The target is the UPF0235 protein MFUM_60007 from Methylacidiphilum, and the binder is a nanobody, a single antibody domain that reaches its target through three loops, CDR1, CDR2 and CDR3. Both chains are numbered sequentially from their first residue.

Target sequence: MASARLLIKVLANAKKTELVGMHGEAIKIKLSAPPVEGKANELLLSFLSDRLEVPKGLLRIEKGEKSRLKTIVINEWLEKDSPQDFLLKTKVKKQEEER

Starting binder sequence: EVQLVESGGGLVQPGGSLRLSCAASGSYVELYTKAWYRQAPGKGRELVAGIRFNGKIDYADSVKGRFTISRDNAKNTLYLQMNSLRPEDTAVYYCAFGPRRGLSEEALGYWGQGTLVTVSS

Backbone model:
């Protein structure tokens, strides 16, 4: 068994898509998409696919499909680091580049 | 459980051709990054060719123009067509799959047992 889970808090209608950081036990992500007709959810999964470096088909929203607070399942995760820690390492590099 | 089985290795003269196959079974294997590695006697493993899950194909410089990686998703099979073979291509060839974009040994979590290719005059 190699599945893993992420808790994500989403802010839609942002100017750009970006990982903000921890917000409680969740990772806060801004999305440059409206929160309608699954557009924000599709952008979230694409963003996570790129940042986690895994195929989008390995990601699904387990809970909170219509909520800002979402549980994401990664069906196969073989890294030592948790997906959360992996994302936070990438966040540090991303923010330094944007300065 | 992901299982990978290579076939198609053998003895061939320099200038000859071989086609390697890698049969894959298991959940999500069609989505994975896929690669061929090889290991010559007394040497470490080296990447030969890869197809990343985003479709990008990479070749080692030593095989560009001679080897072609391809896949058949309906059969869950990865191929390596090896043309213009040279004695330095002699190695055990491994099929490897992984859920991540990278082609490193660490990123490719699933490995076959290998198939021997011997190029000798």
């Amino acid at each position: 068994m190699a599945s893993a889970r992420l808790l994500i808090k989403v802010l839609a209608n942002a100017k750009k898509t970006e990982l903000v950081g921890m917000h409680g036990e969740a990772i806060k992500i801004k999305l440059s998409a409206p929160p309608v007709e699954g557009k924000a959810n599709e952008l979230l999964l694409s963003f996570l696919s790129d940042r986690l470096e895994v195929p989008k088909g390995l990601l699904r929203i387990e809970k909170g499909e219509k909520s800002r607070l979402k549980t994401i399942v990664i069906n196969e995760w073989l890294e030592k680091d948790s997906p959360q820690d992996f994302l936070l390492k990438t966040k540090v590099k991303k923010q330094e580049e944007e300065r | 459980e992901v299982q990978l089985v290579e076939s198609g290795g053998g003895l061939v003269q320099p200038g000859g051709s071989l086609r390697l196959s890698c049969a894959a079974s298991g959940s999500y294997v069609e989505l994975y990054t896929k690669a061929w590695y090889r290991q010559a006697p007394g040497k470490g493993r080296e990447l030969v060719a890869g197809i990343r899950f985003n479709g990008k194909i990479d070749y080692a410089d030593s095989v560009k123009g001679r080897f072609t990686i391809s896949r058949d998703n309906a059969k869950n099979t990865l191929y390596l067509q090896m043309n213009s073979l040279r004695p330095e291509d002699t190695a055990v060839y491994y099929c490897a799959f992984g859920p991540r974009r990278g082609l490193s040994e660490e990123a490719l979590g699933y490995w076959g047992q290998g198939t021997l290719v011997t190029v000798s005059s």

In the starting model, CDR1 lies over a patch of the target around Leu58. Binder Tyr28 packs against Leu58 and Asn75 and hydrogen-bonds to Asn75, Leu31 rests on Pro55, Gly57 and Leu58, and Tyr32 covers Leu58 while hydrogen-bonding to Glu76. From CDR2, Phe53 packs against Glu53, Val54 and Pro55. CDR3 supplies the charge: Arg100 forms salt bridges with Glu53 and Glu79 and packs on Glu79 and Phe86, while Arg101 pairs with Glu53 through both its side chain and its backbone. Pro99 and Tyr110 lie against Leu78, with Pro99 also packing on Glu76 and Tyr110 hydrogen-bonding to it. The target surface is thus a mixture of greasy residues and acidic ones. Structures and outcomes alike are computed here, not measured, so experiments could tell a different story.

The first candidate changes the middle of CDR1. With Tyr32→Lys in place, the target is predicted to be engaged far worse than by the parent sequence, which is therefore kept. Tyr32 had packed on target Leu58 and hydrogen-bonded to Glu76. The model of the variant is too uncertain to show what Lys32 does instead. A likely reason for the loss is that lysine has no aromatic ring to lay against Leu58.

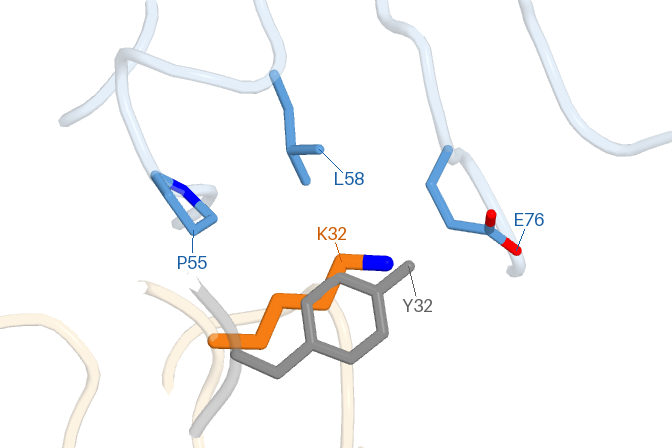
Tyr32→Lys laid onto the parent's pose, with the old side chain in gray, the new one in orange, and target residues Pro55, Leu58 and Glu76 in blue. Throughout, dashed lines are the polar contacts of just the one model drawn; the text counts only contacts that most of the models share.

The second candidate tests a smaller, uncharged polar residue at the same place. Once Tyr32→Asn is made, the binder is expected to grip the target far more loosely than the parent sequence does, and the parent stays. Again the modelled position of the new side chain cannot be trusted. Asparagine, like lysine, lacks the ring that covered Leu58, which probably matters more than its ability to hydrogen-bond.

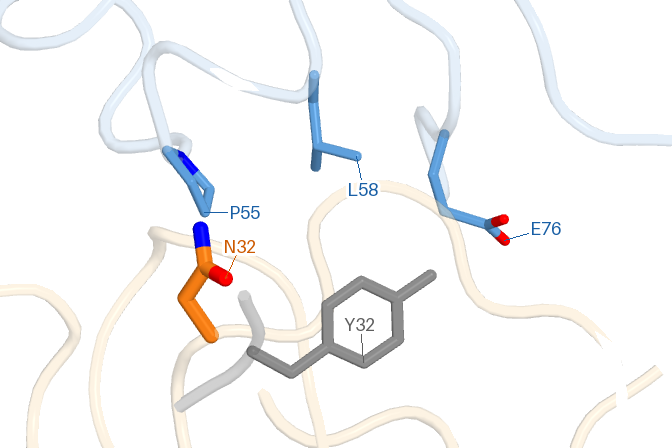
Tyr32→Asn laid onto the parent's pose, near target residues Pro55, Leu58 and Glu76.

The next candidate moves to CDR2. Phe53→Leu within the binding region of the binder is predicted to disfavor binding to the target, and the parent sequence is retained. Phe53 had packed on Glu53, Val54 and Pro55 of the target. No reliable placement emerges for Leu53, so its contacts are unknown, but leucine is smaller and not aromatic, and may cover this patch less fully.

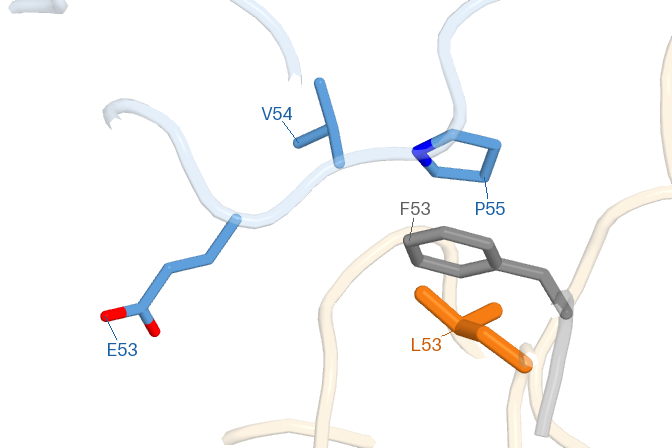
Phe53→Leu in CDR2, beside target residues Glu53, Val54 and Pro55.

Back in CDR1, a negative charge is tried. With Tyr32→Asp in place, the target is predicted to be engaged far worse than by the parent sequence, which remains the basis for what follows. The model does not settle where Asp32 goes. Repulsion from target Glu76 could contribute, yet positively charged lysine fares badly here too, so the shared feature of the three replacements, loss of the aromatic ring, is the safer explanation.

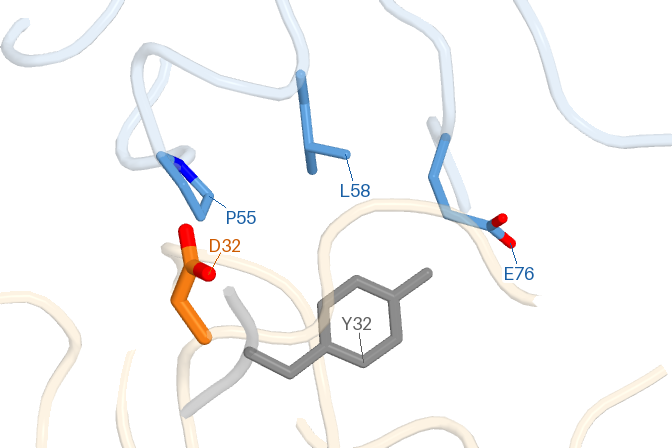
Tyr32→Asp laid onto the parent's pose, with target residues Pro55, Leu58 and Glu76 drawn.

The following candidate adds a side chain where CDR3 has none. Once Gly109→Tyr is made, the binder is predicted to grip the target more tightly than the parent sequence does, and the mutation is carried forward. Gly109 had made only marginal contact with target Leu78; Tyr109 packs against it properly. Binder Tyr32 also gains packing on Glu76. The probable benefit is the large aromatic surface now offered to a greasy leucine.

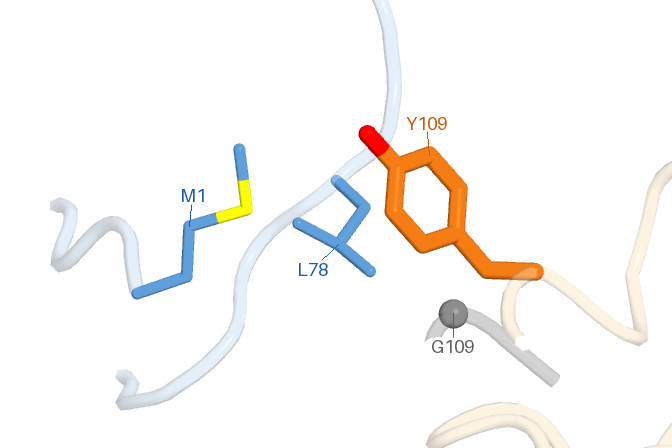
Gly109→Tyr in CDR3, with target residues Met1 and Leu78.

Now the new parent is altered at its CDR1 leucine. Leu31→Gln within the binding region of the binder is predicted to disfavor binding to the target, so the parent sequence is unchanged. Leu31 had packed on Pro55, Gly57 and Leu58. Gln31 keeps the first two, loses Leu58, and gains a hydrogen bond to the backbone of Gly57, while Arg100 picks up packing on Glu53. These gains do not seem to repay placing a polar side chain where a greasy one had met Leu58.

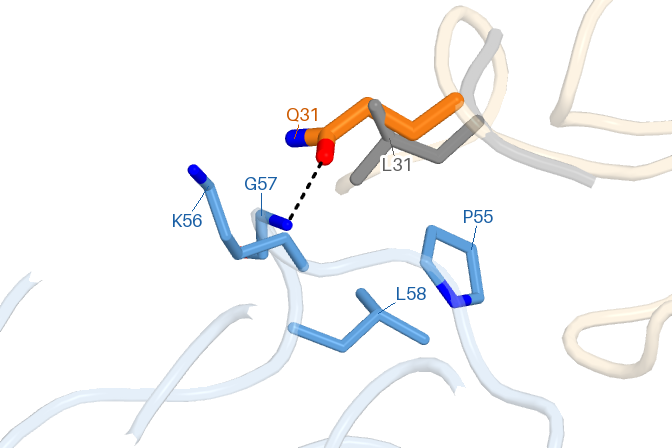
Leu31→Gln in CDR1, with target residues Pro55, Lys56, Gly57 and Leu58.

The CDR2 phenylalanine is next exchanged for a larger aromatic. With Phe53→Trp in place, the target is predicted to be engaged worse than by the parent sequence, which is kept. Trp53 still packs on Val54 and Pro55 but no longer on Glu53. Since smaller leucine is also predicted to be worse, phenylalanine may simply be the best size of the three for this spot.

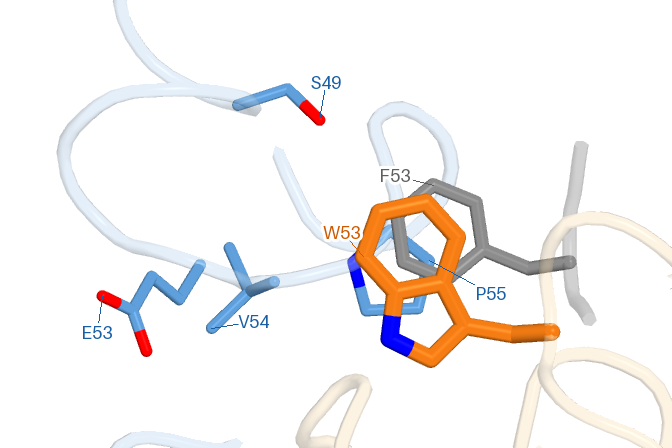
Phe53→Trp in CDR2, with target residues Ser49, Glu53, Val54 and Pro55.

Another candidate removes only the hydroxyl group from Tyr32. Once Tyr32→Phe is made, the binder is expected to grip the target more tightly than the parent sequence does, and Phe32 joins Tyr109 in the new parent. The hydrogen bond to Glu76 disappears, but the ring still packs on Glu76 and now on Leu58 as well. Here the less polar ring seems to suit the leucine, and the lost hydrogen bond appears affordable.

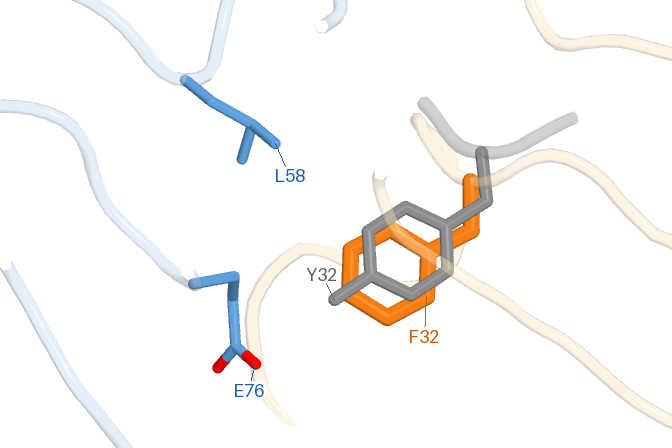
Tyr32→Phe in CDR1, with target residues Leu58 and Glu76.

At the start of CDR1, a flexible greasy side chain replaces an aromatic one. Tyr28→Met within the binding region of the binder is predicted to disfavor binding to the target, and the parent sequence stands. Met28 keeps the packing on Leu58 and Asn75 but cannot make the hydrogen bond to Asn75. The mutation removes both the ring and the hydroxyl, so this candidate alone cannot say which loss counts.

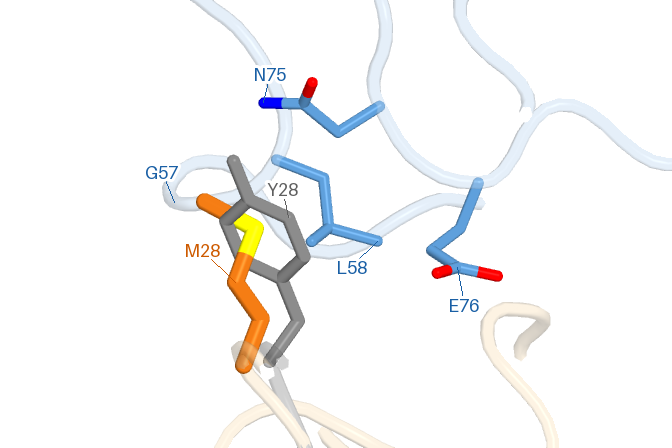
Tyr28→Met in CDR1, with target residues Gly57, Leu58, Asn75 and Glu76.

Attention returns to CDR3, at a residue with no steady contact to the target. With Ala107→Leu in place, the target is predicted to be engaged better than by the parent sequence, and the mutation is carried forward. Leu107 itself only grazes Glu79. Elsewhere, Tyr109 gains a hydrogen bond to Glu79, while Phe32 loses its packing on Leu58. The bond from Tyr109 may help, but the contacts do not fully explain the improvement.

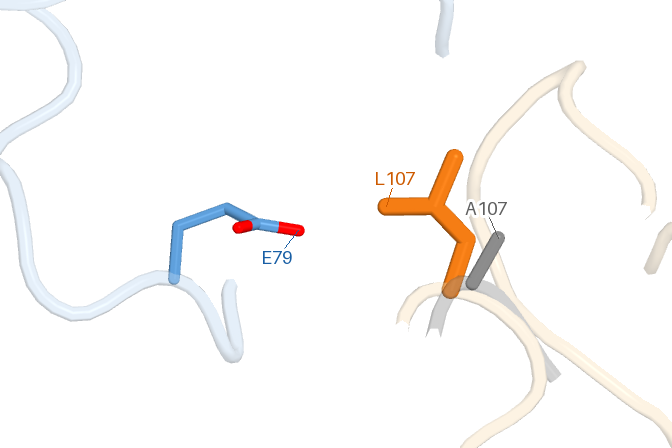
Ala107→Leu in CDR3, with target residue Glu79.

Position 28 is revisited, this time keeping the ring. Once Tyr28→Phe is made, the binder is predicted to grip the target about as tightly as the parent sequence does, so the parent is left as it is. In this parent, Tyr28 packs on Met1, Leu58 and Asn75 and hydrogen-bonds to Asn75. Phe28 loses the hydrogen bond and the Met1 contact, while Phe32 regains Leu58. Set beside the methionine result, obtained in an earlier parent, this suggests that the ring matters more than the hydroxyl.

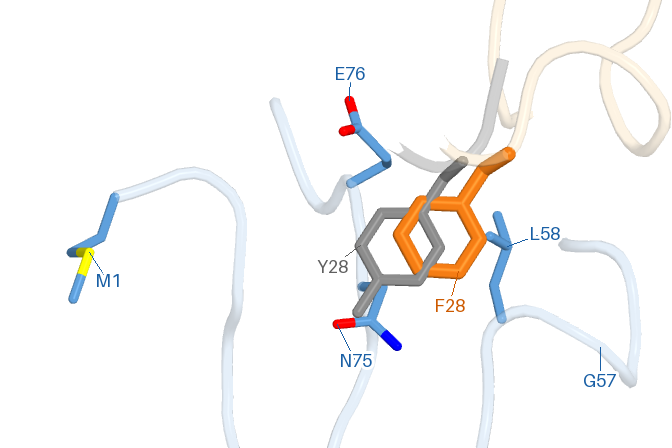
Tyr28→Phe in CDR1, with target residues Met1, Gly57, Leu58, Asn75 and Glu76.

The ring at position 32 is then replaced by a branched greasy side chain. Phe32→Leu within the binding region of the binder is predicted to strongly disfavor binding to the target, and Phe32 stays in the parent sequence. Phe32 had packed on Glu76; Leu32 holds no steady contact at all. Leucine is as greasy as the site could ask, so the deficit probably lies in its smaller, non-aromatic shape.

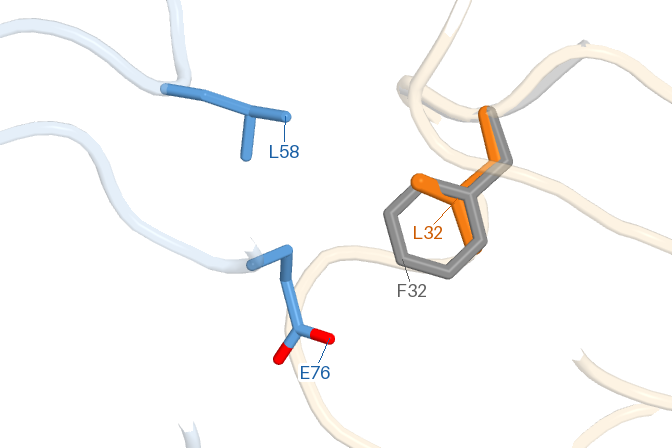
Phe32→Leu in CDR1, with target residues Leu58 and Glu76.

A CDR3 arginine is tested next. With Arg101→Tyr in place, the target is predicted to be engaged about as well as by the parent sequence, which is retained. In the current parent, Arg101 packs on Glu53 and shares a backbone-to-backbone hydrogen bond with it. Tyr101 loses the packing but keeps that bond, which does not depend on the side chain, and this may be why the change costs so little.

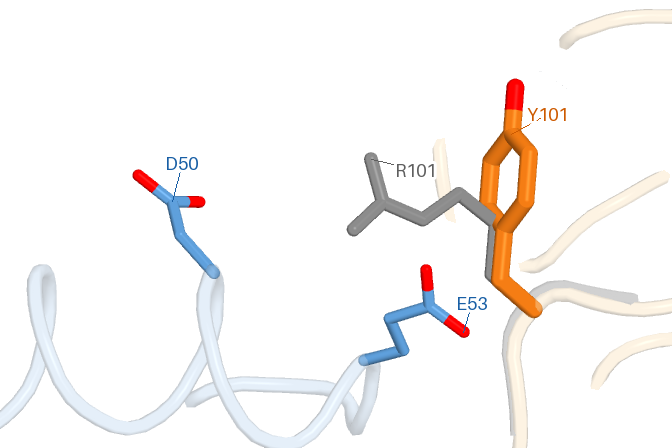
Arg101→Tyr in CDR3, with target residues Asp50 and Glu53.

A subtle change in CDR1 follows. Once Thr33→Ser is made, the binder is expected to grip the target about as tightly as the parent sequence does, and the parent is not altered. Neither Thr33 nor Ser33 has a steady contact with the target. Both are small and polar, so a neutral result is unsurprising.

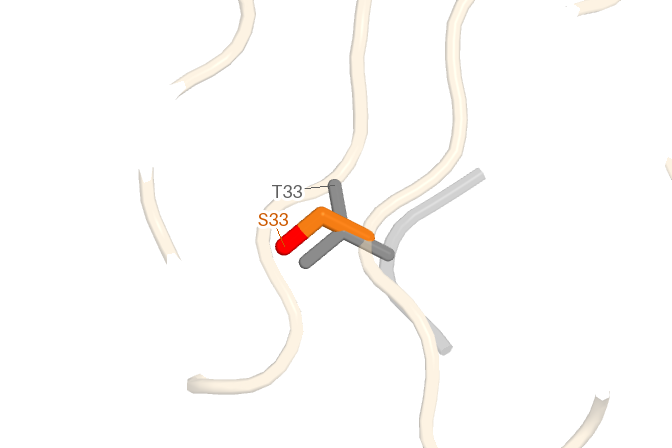
Thr33→Ser in CDR1, where no target residue is close enough to be drawn.

The proline of CDR3 is exchanged for a greasy residue. Pro99→Ile within the binding region of the binder is predicted to strongly disfavor binding to the target, so Pro99 remains in the parent sequence. Pro99 packs on Glu76 and Leu78. Ile99 gives up Leu78 but touches Val54, Leu58, Glu76 and Trp77, a longer list. The contacts therefore do not explain the result, and they warn against judging a mutation by counting neighbors.

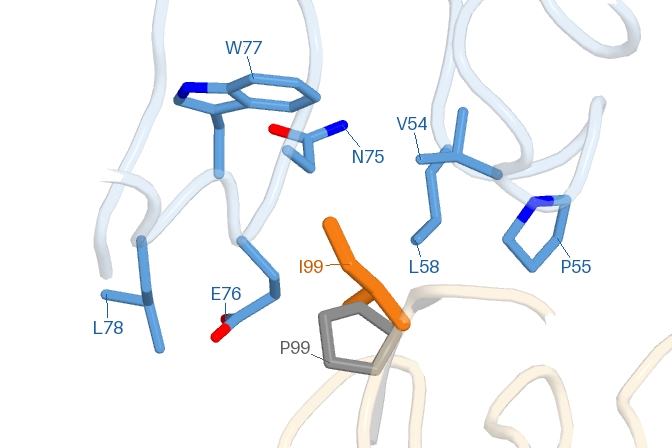
Pro99→Ile in CDR3, with target residues Val54, Pro55, Leu58, Asn75, Glu76, Trp77 and Leu78.

Next to it, the other CDR3 arginine is replaced. With Arg100→Tyr in place, the target is predicted to be engaged far worse than by the parent sequence, which is kept. Arg100 forms salt bridges with Glu53 and Glu79, hydrogen-bonds to the backbone of Leu52, and packs on Phe86. Tyr100 instead packs on Val54, Trp77 and Glu79 and hydrogen-bonds to the backbone of Leu78 and Glu79. The new contacts probably cannot replace a positive charge held between two acidic residues.

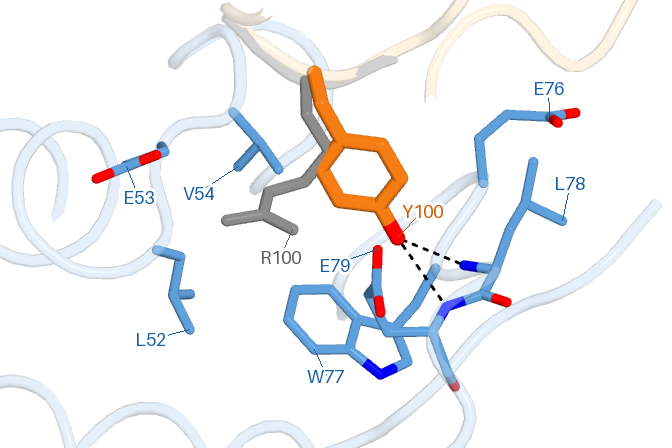
Arg100→Tyr in CDR3, with target residues Leu52, Glu53, Val54, Glu76, Trp77, Leu78 and Glu79.

The tyrosine gained earlier in CDR3 is now challenged. Once Tyr109→Asp is made, the binder is predicted to grip the target more loosely than the parent sequence does, and Tyr109 is retained. Asp109 still packs on Leu78 but loses the hydrogen bond to Glu79, and Arg100 loses its hydrogen bond to the backbone of Leu52. A negative charge beside Glu79 is a plausible cause.

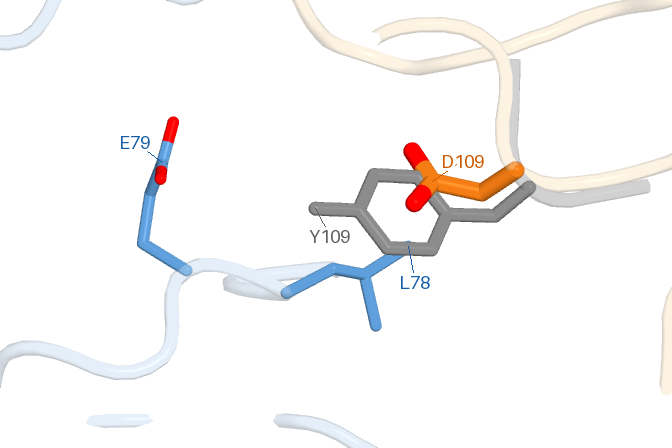
Tyr109→Asp in CDR3, with target residues Leu78 and Glu79.

The best design overall is thus the parent carrying Gly109→Tyr, Tyr32→Phe and Ala107→Leu, predicted to bind far better than the starting design, with a confidently modelled interface.

Final binder sequence: EVQLVESGGGLVQPGGSLRLSCAASGSYVELFTKAWYRQAPGKGRELVAGIRFNGKIDYADSVKGRFTISRDNAKNTLYLQMNSLRPEDTAVYYCAFGPRRGLSEELLYYWGQGTLVTVSS

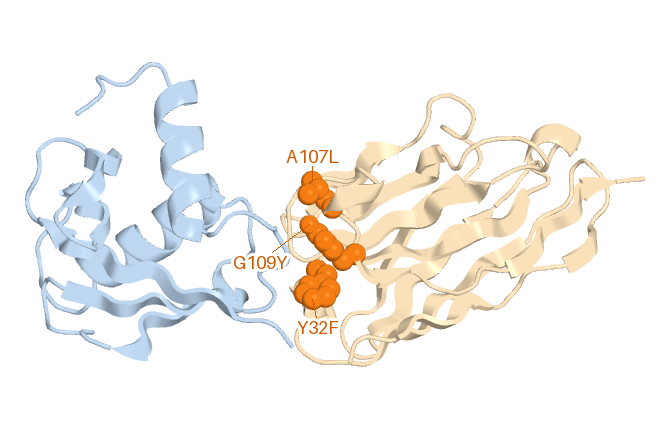
The whole final complex, with the target in pale blue, the binder in pale orange, and the side chains that differ from the start as orange spheres.

What this target wants, as far as the predictions show, is aromatic and greasy cover over its leucines, with positive charge set among its glutamates. In CDR1, position 32 favors phenylalanine over tyrosine, and polar, charged or merely greasy replacements are heavily disfavored. Position 28 favors an aromatic ring, with or without a hydroxyl, and position 31 favors leucine over glutamine. In CDR2, position 53 favors phenylalanine over both leucine and tryptophan.

In CDR3, Arg100 is the charge to protect, since it answers both Glu53 and Glu79, whereas the side chain at position 101 looks replaceable, at least by tyrosine. Pro99 is best left alone, though the reason is unclear. Tyrosine at position 109 is favored over glycine and aspartate, and leucine at 107 over alanine, despite its slight contact with the target. Position 33 tolerates serine. The predictions advise against giving up an aromatic ring over Leu58 and Glu76, removing the positive charge at position 100, or adding a negative one near Glu79, and against assuming that more contacts mean a better binder.